Q: The target is a bacterial winged helix-turn-helix transcriptional regulator.

Target sequence: MDVVRVYKCLCDVQRLRILNLLREGPLCVCHLMEILEADQVKMSKQLQYMKKLGMLEVERVAQWRIYRIATPTNPLVEENLRCLQDCGPEDLRFAEDLRKRKEVLARSDEGVVSACCASCSE

Starting binder sequence: SRFERRLKRIFRRIKRLVKMVEELEEIIKILKNFYKKTRMKLVYELIKGVEEIKKELKKELKKENN

Predicted starting complex, target first:
């Protein structure tokens, strides 16, 4: 993995928000779109970029695409995750994202997304 | 010879260390620019961590050159 490319990827507020959200566990594209208030095209591009760099993994469950932090975790990504854990709660943006994550997951019993979510399909 | 193989390993290590320091310097420039634009504490802490790693690698490089 190219360390310079990883840090270039992480110098983006939205991608840091994605990392922060996935630090707490996997999410589907629909949840990420709702929490981050992002459109499907932009969200898909961001997720694919991070996946190509080996930062994220994707799993298909029925019609949903579930993203998670890649395992084994790259040491550079791990360092960023640690910083997010330590500094994230003090940043209002990251704190609000995690609050929304809790709300979205509570509504979406068992982590299942709506069947009408087009962003989870290829 | 044994001596020649040891020298080859030392030079290979020096080459790797130099490359790593160069990459860290580039990363620090990128992070500082991002910090200037965002003022995020997370980014500040990342810069500190990378600078410490660079400092340790430069110490190692000095040992190999001596």
């Amino acid at each position: 993995m190219d360390v310079v490319r990883v840090y270039k990827c992480l110098c983006d507020v939205q991608r840091l928000r994605i990392l922060n959200l996935l630090r707490e566990g996997p999410l589907c594209v629909c949840h990420l779109m709702e929490i981050l208030e992002a459109d499907q095209v932009k969200m898909s591009k961001q997720l694919q970029y991070m996946k190509k760099l080996g930062m994220l993994e994707v799993e298909r469950v029925a019609q949903w695409r579930i993203y998670r932090i890649a395992t084994p975790t790259n040491p550079l990504v791990e360092e960023n995750l640690r910083c997010l854990q330590d500094c994230g709660p003090e940043d209002l943006r990251f704190a609000e994202d995690l609050r929304k994550r809790k709300e979205v997951l509570a509504r979406s019993d068992e982590g299942v997304v709506s069947a009408c979510c087009a962003s989870c399909s290829e | 010879s044994r001596f020649e193989r040891r020298l080859k390993r030392i030079f290979r290590r020096i080459k790797r260390l130099v490359k790593m320091v160069e990459e860290l310097e580039e990363i620090i420039k990128i992070l500082k620019n991002f910090y200037k634009k965002t003022r995020m504490k997370l980014v500040y802490e990342l810069i500190k961590g990378v600078e410490e790693i660079k400092k340790e690698l430069k110490k190692e490089l000095k040992k190999e050159n001596n």

A: All the structures and binding outcomes discussed here are computed predictions, not measurements.

Q: The first design mutates the binder with E23F+T38F+M40W. What happens?

A: Originally, binder E23 rests on target V3 and V4, T38 grazes target V13, and the loop residue M40 meets target F94. The design is far inferior by the score, and its placement on the target is uncertain. Three bulky aromatics may crowd the interface, but none can be blamed individually.

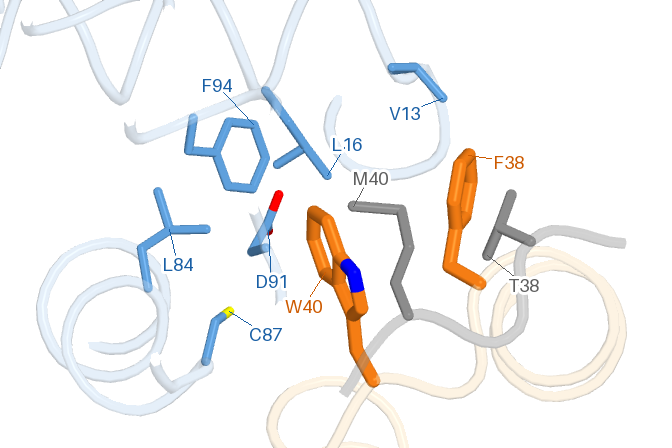
M40W and T38F near target V13, L16 and F94, with old side chains gray, new ones orange and target residues blue. Only one of the repeated predictions is pictured each time, with dashes for its possible hydrogen bonds; the text goes by what most predictions agree on, which may be fewer bonds.

Q: What about L31H+E45D+V50A?

A: Binder L31 lies against target Y7, which V50 just brushes, while E45 touches target C87. By the score, this is greatly inferior to the starting design, which remains the incumbent. No reliable binding mode emerges. Polar histidine and small alanine probably give the target's tyrosine less nonpolar cover.

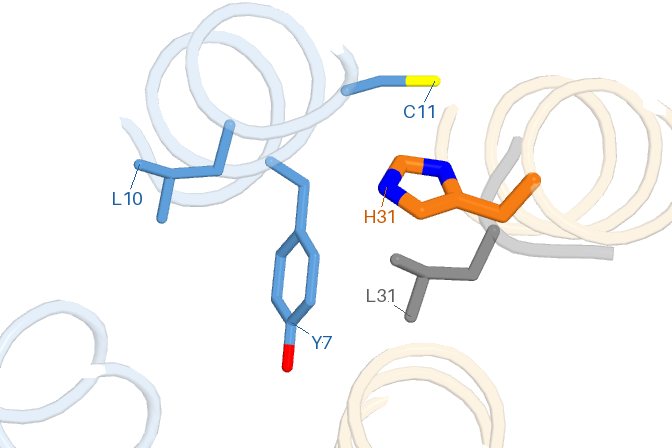
L31H beside target Y7, L10 and C11.

Q: How does F11E+M20S+F34E fare?

A: Binder F11 and M20 make no lasting target contact, but F34, in helix 2, sits against target C11, D12, V13 and L16. The result is far inferior, with no dependable placement. Glutamate at 34 would put a charge in a largely nonpolar patch beside acidic target D12. Losing F11 might also disturb the binder's fold.

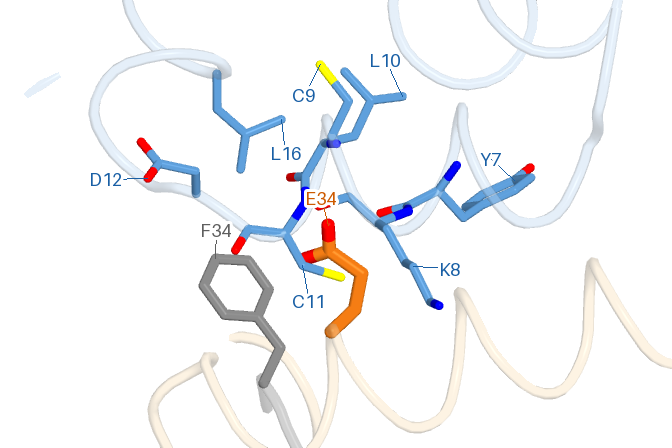
F34E, overlaid on the earlier pose, near target C11, D12 and L16.

Q: And I30F+F34V+T38V, all in helix 2?

A: Binder I30 touches target K8 and C11, one turn from F34 and its patch, and T38 skims target V13. This design is much inferior by the score, and the complex is left uncertain. Nonpolar character alone seems insufficient: valine may underfill the F34 site while phenylalanine crowds position 30.

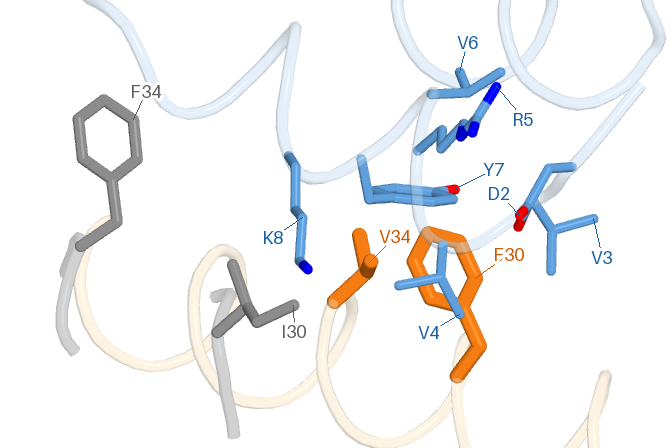
F34V and I30F, overlaid on the earlier pose, with target V4, Y7 and K8.

Q: What comes of I30E+K41H+L42W?

A: Besides I30's contacts with target K8 and C11, this involves helix 3, where K41 forms a salt bridge with target E90 and L42 nestles against target L16, C83 and L84. The score rates it far inferior, and no clear arrangement is predicted. A partly buried glutamate, a lost charge pair or an oversized tryptophan could each contribute.

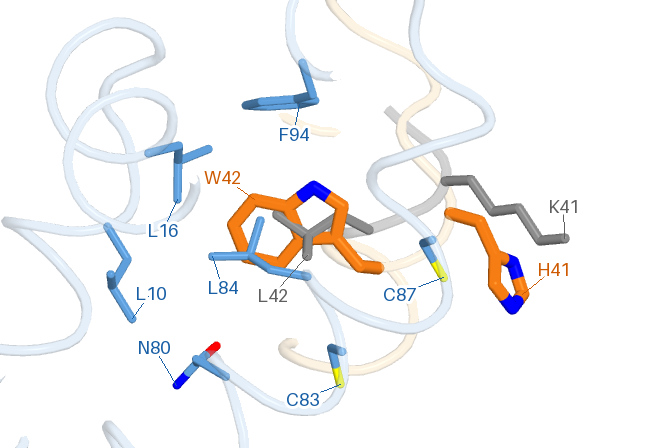
L42W and K41H with target L16, C83, L84 and C87.

Q: What does E26F+L42Y+E45A do?

A: Binder E26 leans on target V4, L42 on target L16, C83 and L84, and E45 on target C87. The design is about level by the score, so the incumbent stays. F26 reaches target V4 and K8, Y42 keeps leucine's partners and hydrogen-bonds to target N80, and V50 settles against target Y7. A45 hardly reaches target C87, so gains and losses may cancel.

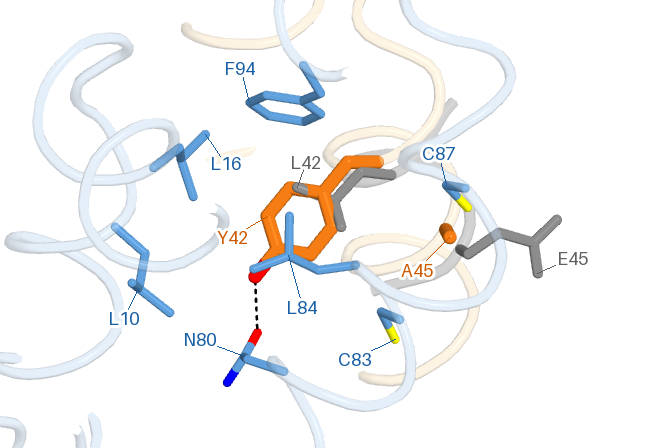
L42Y and E45A near target L16, N80, C83 and C87.

Q: How about F34Y+L46I+V50L?

A: Binder F34 covers the patch around target C11 and L16, L46 contacts target N80 and C83, and V50 lightly touches target Y7. These conservative mutations prove far inferior, leaving the binder without a trustworthy position. The added hydroxyl may be hard to bury, or the reshaped aliphatic side chains may upset helix packing.

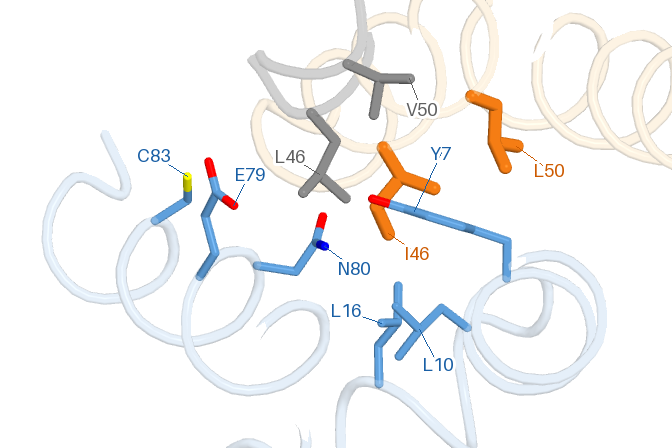
L46I and V50L near target Y7, N80 and C83.

Q: Where does E23Y+M40W+L42V land?

A: Binder E23 contacts target V3 and V4, M40 target F94, and L42 target L16, C83 and L84. It is greatly inferior by the score, with no convincing complex. As in the first design, aromatics at 23 and 40 may be too bulky. Valine also has less reach than leucine and suits helices less well.

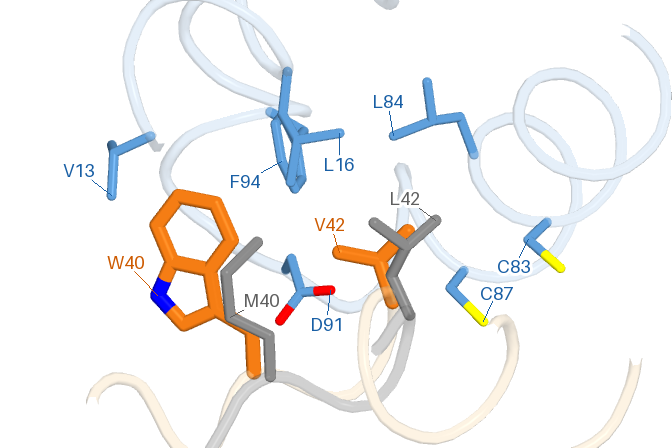
L42V and M40W near target L16, L84 and F94.

Q: What follows from F34K+M40S+E52K?

A: Binder F34 and M40 cover nonpolar surface that includes target L16 and F94, while E52 has no regular target partner. The design comes out far inferior and cannot be placed reliably. Charged lysine and short, polar serine are probably poor substitutes on that surface.

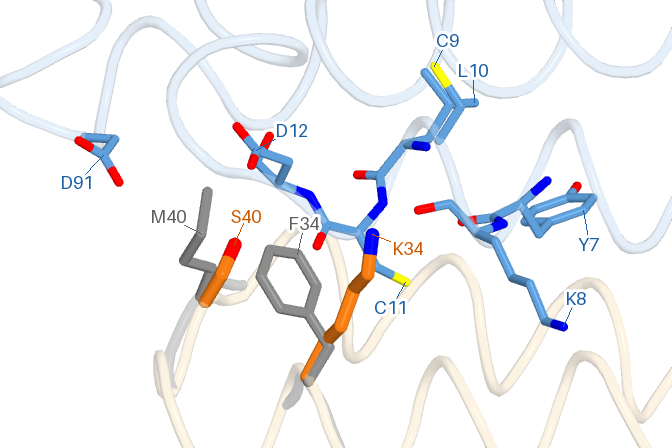
F34K and M40S, overlaid on the earlier pose, with target C11, D12 and D91.

Q: And E23R+I27R+I30E?

A: These line one face of helix 2: E23 and I27 share target V3 and V4, I27 also meets target Y7, and I30 meets target K8 and C11. By the score it is far inferior, and its binding mode is unresolved. Replacing both isoleucines with charged residues likely breaks up a hydrophobic stripe.

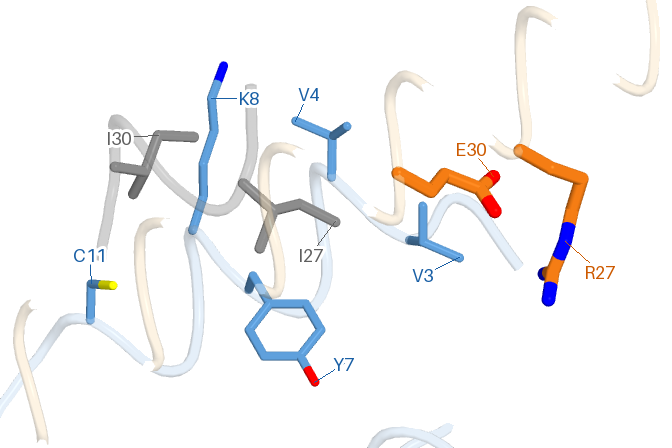
I27R and I30E, overlaid on the earlier pose, near target V4, Y7 and K8.

Q: What happens with E25K+N33D+E51K?

A: Binder E25 and N33 in helix 2 and E51 in helix 3 have no persistent target contact. This design is superior by the score and becomes the incumbent, so all three mutations carry forward. The new residues also stay off the target, but binder L42 gains contact with target F94, V50 with target Y7, and I53 with target L76. Altered surface charge may adjust how the helices sit, though the contacts offer no direct explanation.

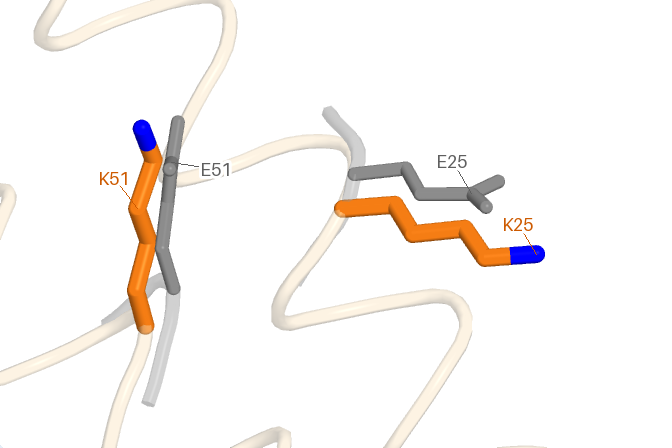
E25K and E51K, with no target residue close enough to be drawn.

Q: On that background, what does L24M+L42M+E45M give?

A: Binder L24 touches target L76, L42 is surrounded by target L16, C83, L84, C87 and F94, and E45 adjoins target C87. The outcome is far inferior to the new incumbent, with no settled placement. Flexible methionines may hold the packing less precisely than the branched leucines.

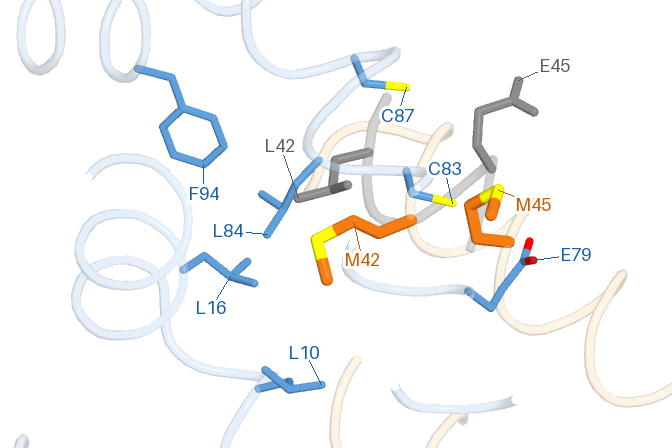
L42M and E45M, overlaid on the earlier pose, near target L16, C83, C87 and F94.

Q: How does E23Q+T38K+K41D compare?

A: Binder E23 sits on target V3 and V4, T38 brushes target V13, and K41 pairs with target E90. The score marks it as much inferior, and the predicted docking is unreliable. Aspartate at 41 could turn an attraction into repulsion, while lysine at 38 brings charge beside a nonpolar valine.

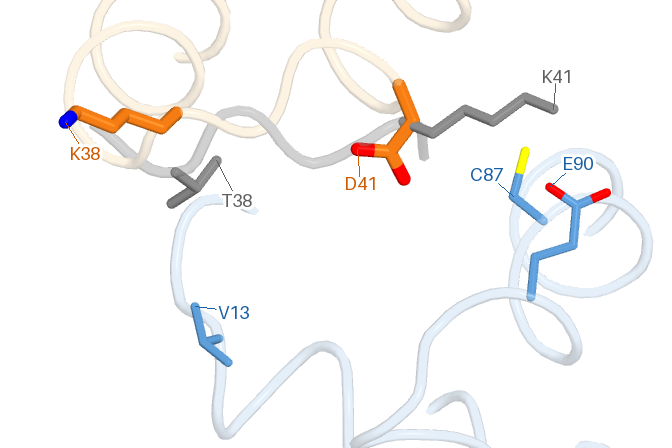
T38K and K41D, overlaid on the earlier pose, with target V13, C87 and E90.

Q: What of I27L+M40Q+I53K?

A: Binder I27 fits against target V3, V4 and Y7, M40 against target F94, and I53 against target L76. This one is far inferior, with no well-defined complex. Glutamine and lysine make two hydrophobic contact points polar, which could account for the loss even if leucine is acceptable at 27.

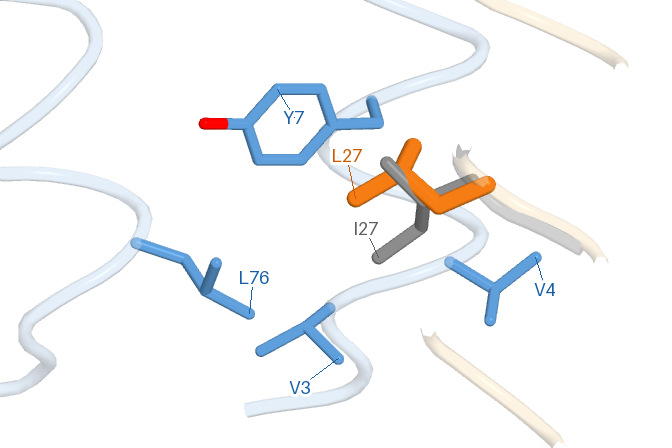
I27L, overlaid on the earlier pose, with target V3, V4, Y7 and L76.

Q: And E23N+E26D+K41N?

A: Binder E23 touches target V3 and V4, E26 also touches that V4, and K41 bridges to target E90. The design is inferior by the score. N23 retains only target V4, D26 has no consistent partner, and N41 merely grazes target C87. The shorter side chains appear to give up both packing and the salt bridge.

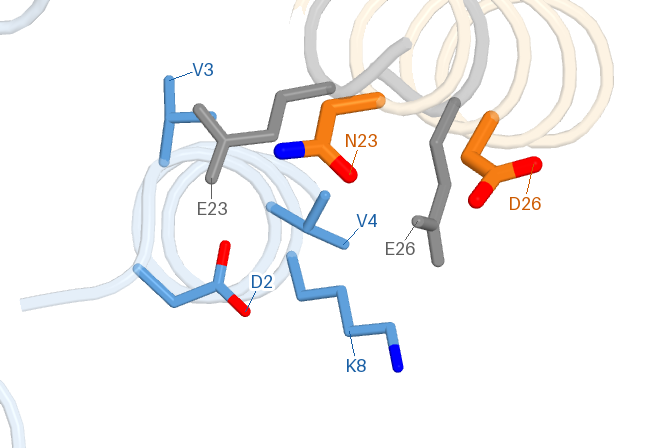
E23N and E26D near target V3, V4 and K8.

Q: What is predicted for E23Y+L31I+V50I?

A: Binder E23 borders target V3 and V4, L31 and V50 both contact target Y7, and V50 also reaches target L76. A far inferior design results, its position on the target in doubt. The isoleucines may distort the fit around target Y7, although tyrosine at 23 is equally suspect.

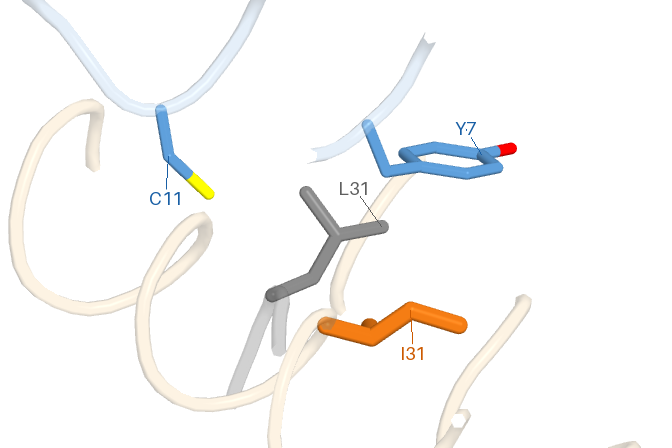
L31I beside target Y7 and C11.

Q: How does E23F+E26Q+I53M do?

A: Binder E23 and E26 share target V4, E23 also meets target V3, and I53 rests on target L76. By the score it is greatly inferior, and no credible placement appears. Every design that replaces E23 has lost ground, suggesting that glutamate suits this position, but other mutations always come with it.

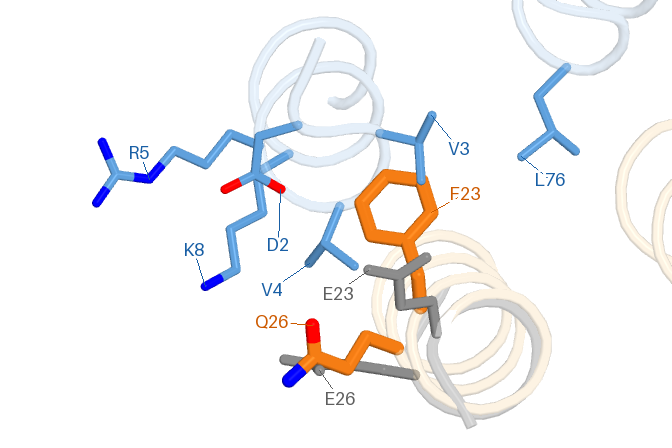
E23F and E26Q, overlaid on the earlier pose, near target V3, V4 and K8.

Q: What about R6H+L17Q+M20K?

A: Binder R6 and L17 in helix 1 and M20 in the following loop lack stable target contacts. This design is far superior by the score and takes over as the incumbent.

The binder shifts on the target. H6 hydrogen-bonds to target E79 and lies against target R82, and Q17 meets target V3. Binder F3 gains target C83 and C87, and L7 also reaches that C83. Meanwhile, binder L24 leaves target L76, and L42 leaves target L16 and C87. Recruiting helix 1 probably outweighs those losses. Histidine may sit beside target R82 more easily than a positively charged arginine, but no design isolates its effect.

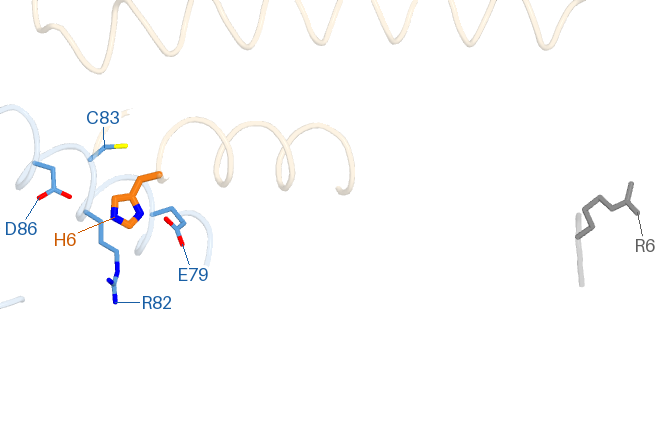
R6H near target E79 and R82, with the old binder overlaid on the new pose.

Q: From there, what does F3I+I27V+L42H change?

A: Binder F3 contacts target C83, D86 and C87, I27 target V3, V4 and Y7, and L42 target C83 and L84. The score is essentially unchanged, and the incumbent stays. V27 keeps the same partners, I3 loses target C87, H42 loses target L84, and binder E26 loses a salt bridge to target K8. Those contacts may be dispensable in this arrangement.

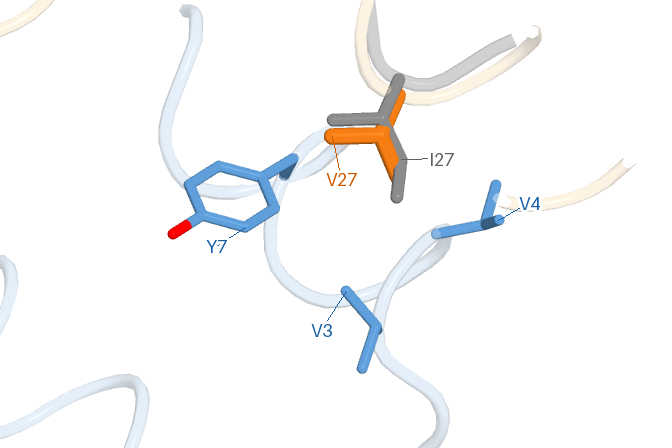
I27V beside target V3, V4 and Y7.

Q: Which design is best overall?

A: It carries R6H+L17Q+M20K+E25K+N33D+E51K, is far superior to the start by the score, and has a confidently predicted interface.

Final binder sequence: SRFERHLKRIFRRIKRQVKKVEELKEIIKILKDFYKKTRMKLVYELIKGVKEIKKELKKELKKENN

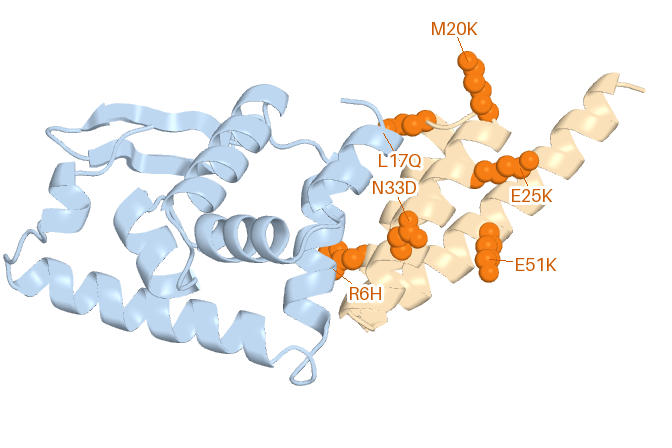
The whole final complex, with the target pale blue, the binder pale orange and side chains that differ from the start as orange spheres.

Q: So what does this target want from a binder?

A: The predictions favor a hydrophobic stripe on binder helix 2: aliphatic I27, I30 and L31 around target Y7, and F34 against target C11, D12, V13 and L16. Binder I14 and L46 add nonpolar cover to that tyrosine, and M40 lies on target L16 and F94. At the edge, binder E23 and E26 touch target V4, with E26 also pairing with target K8.

They also favor an engaged helix 1, with nonpolar F3 and L7 on target C83, I10 on target L76, and H6 and R9 offering target E79 a hydrogen bond and a salt bridge. Both improvements come from placing polar or charged residues at positions that previously had no stable target contact.

There is some latitude: in particular combinations, the binder tolerates valine at 27 and tyrosine or histidine at 42. The predictions disfavor designs that put charge into the hydrophobic stripe, reshape L31 or V50, or replace E23, F34 or M40. Because the mutations always come in groups, these warnings apply more firmly to the combinations than to any single residue.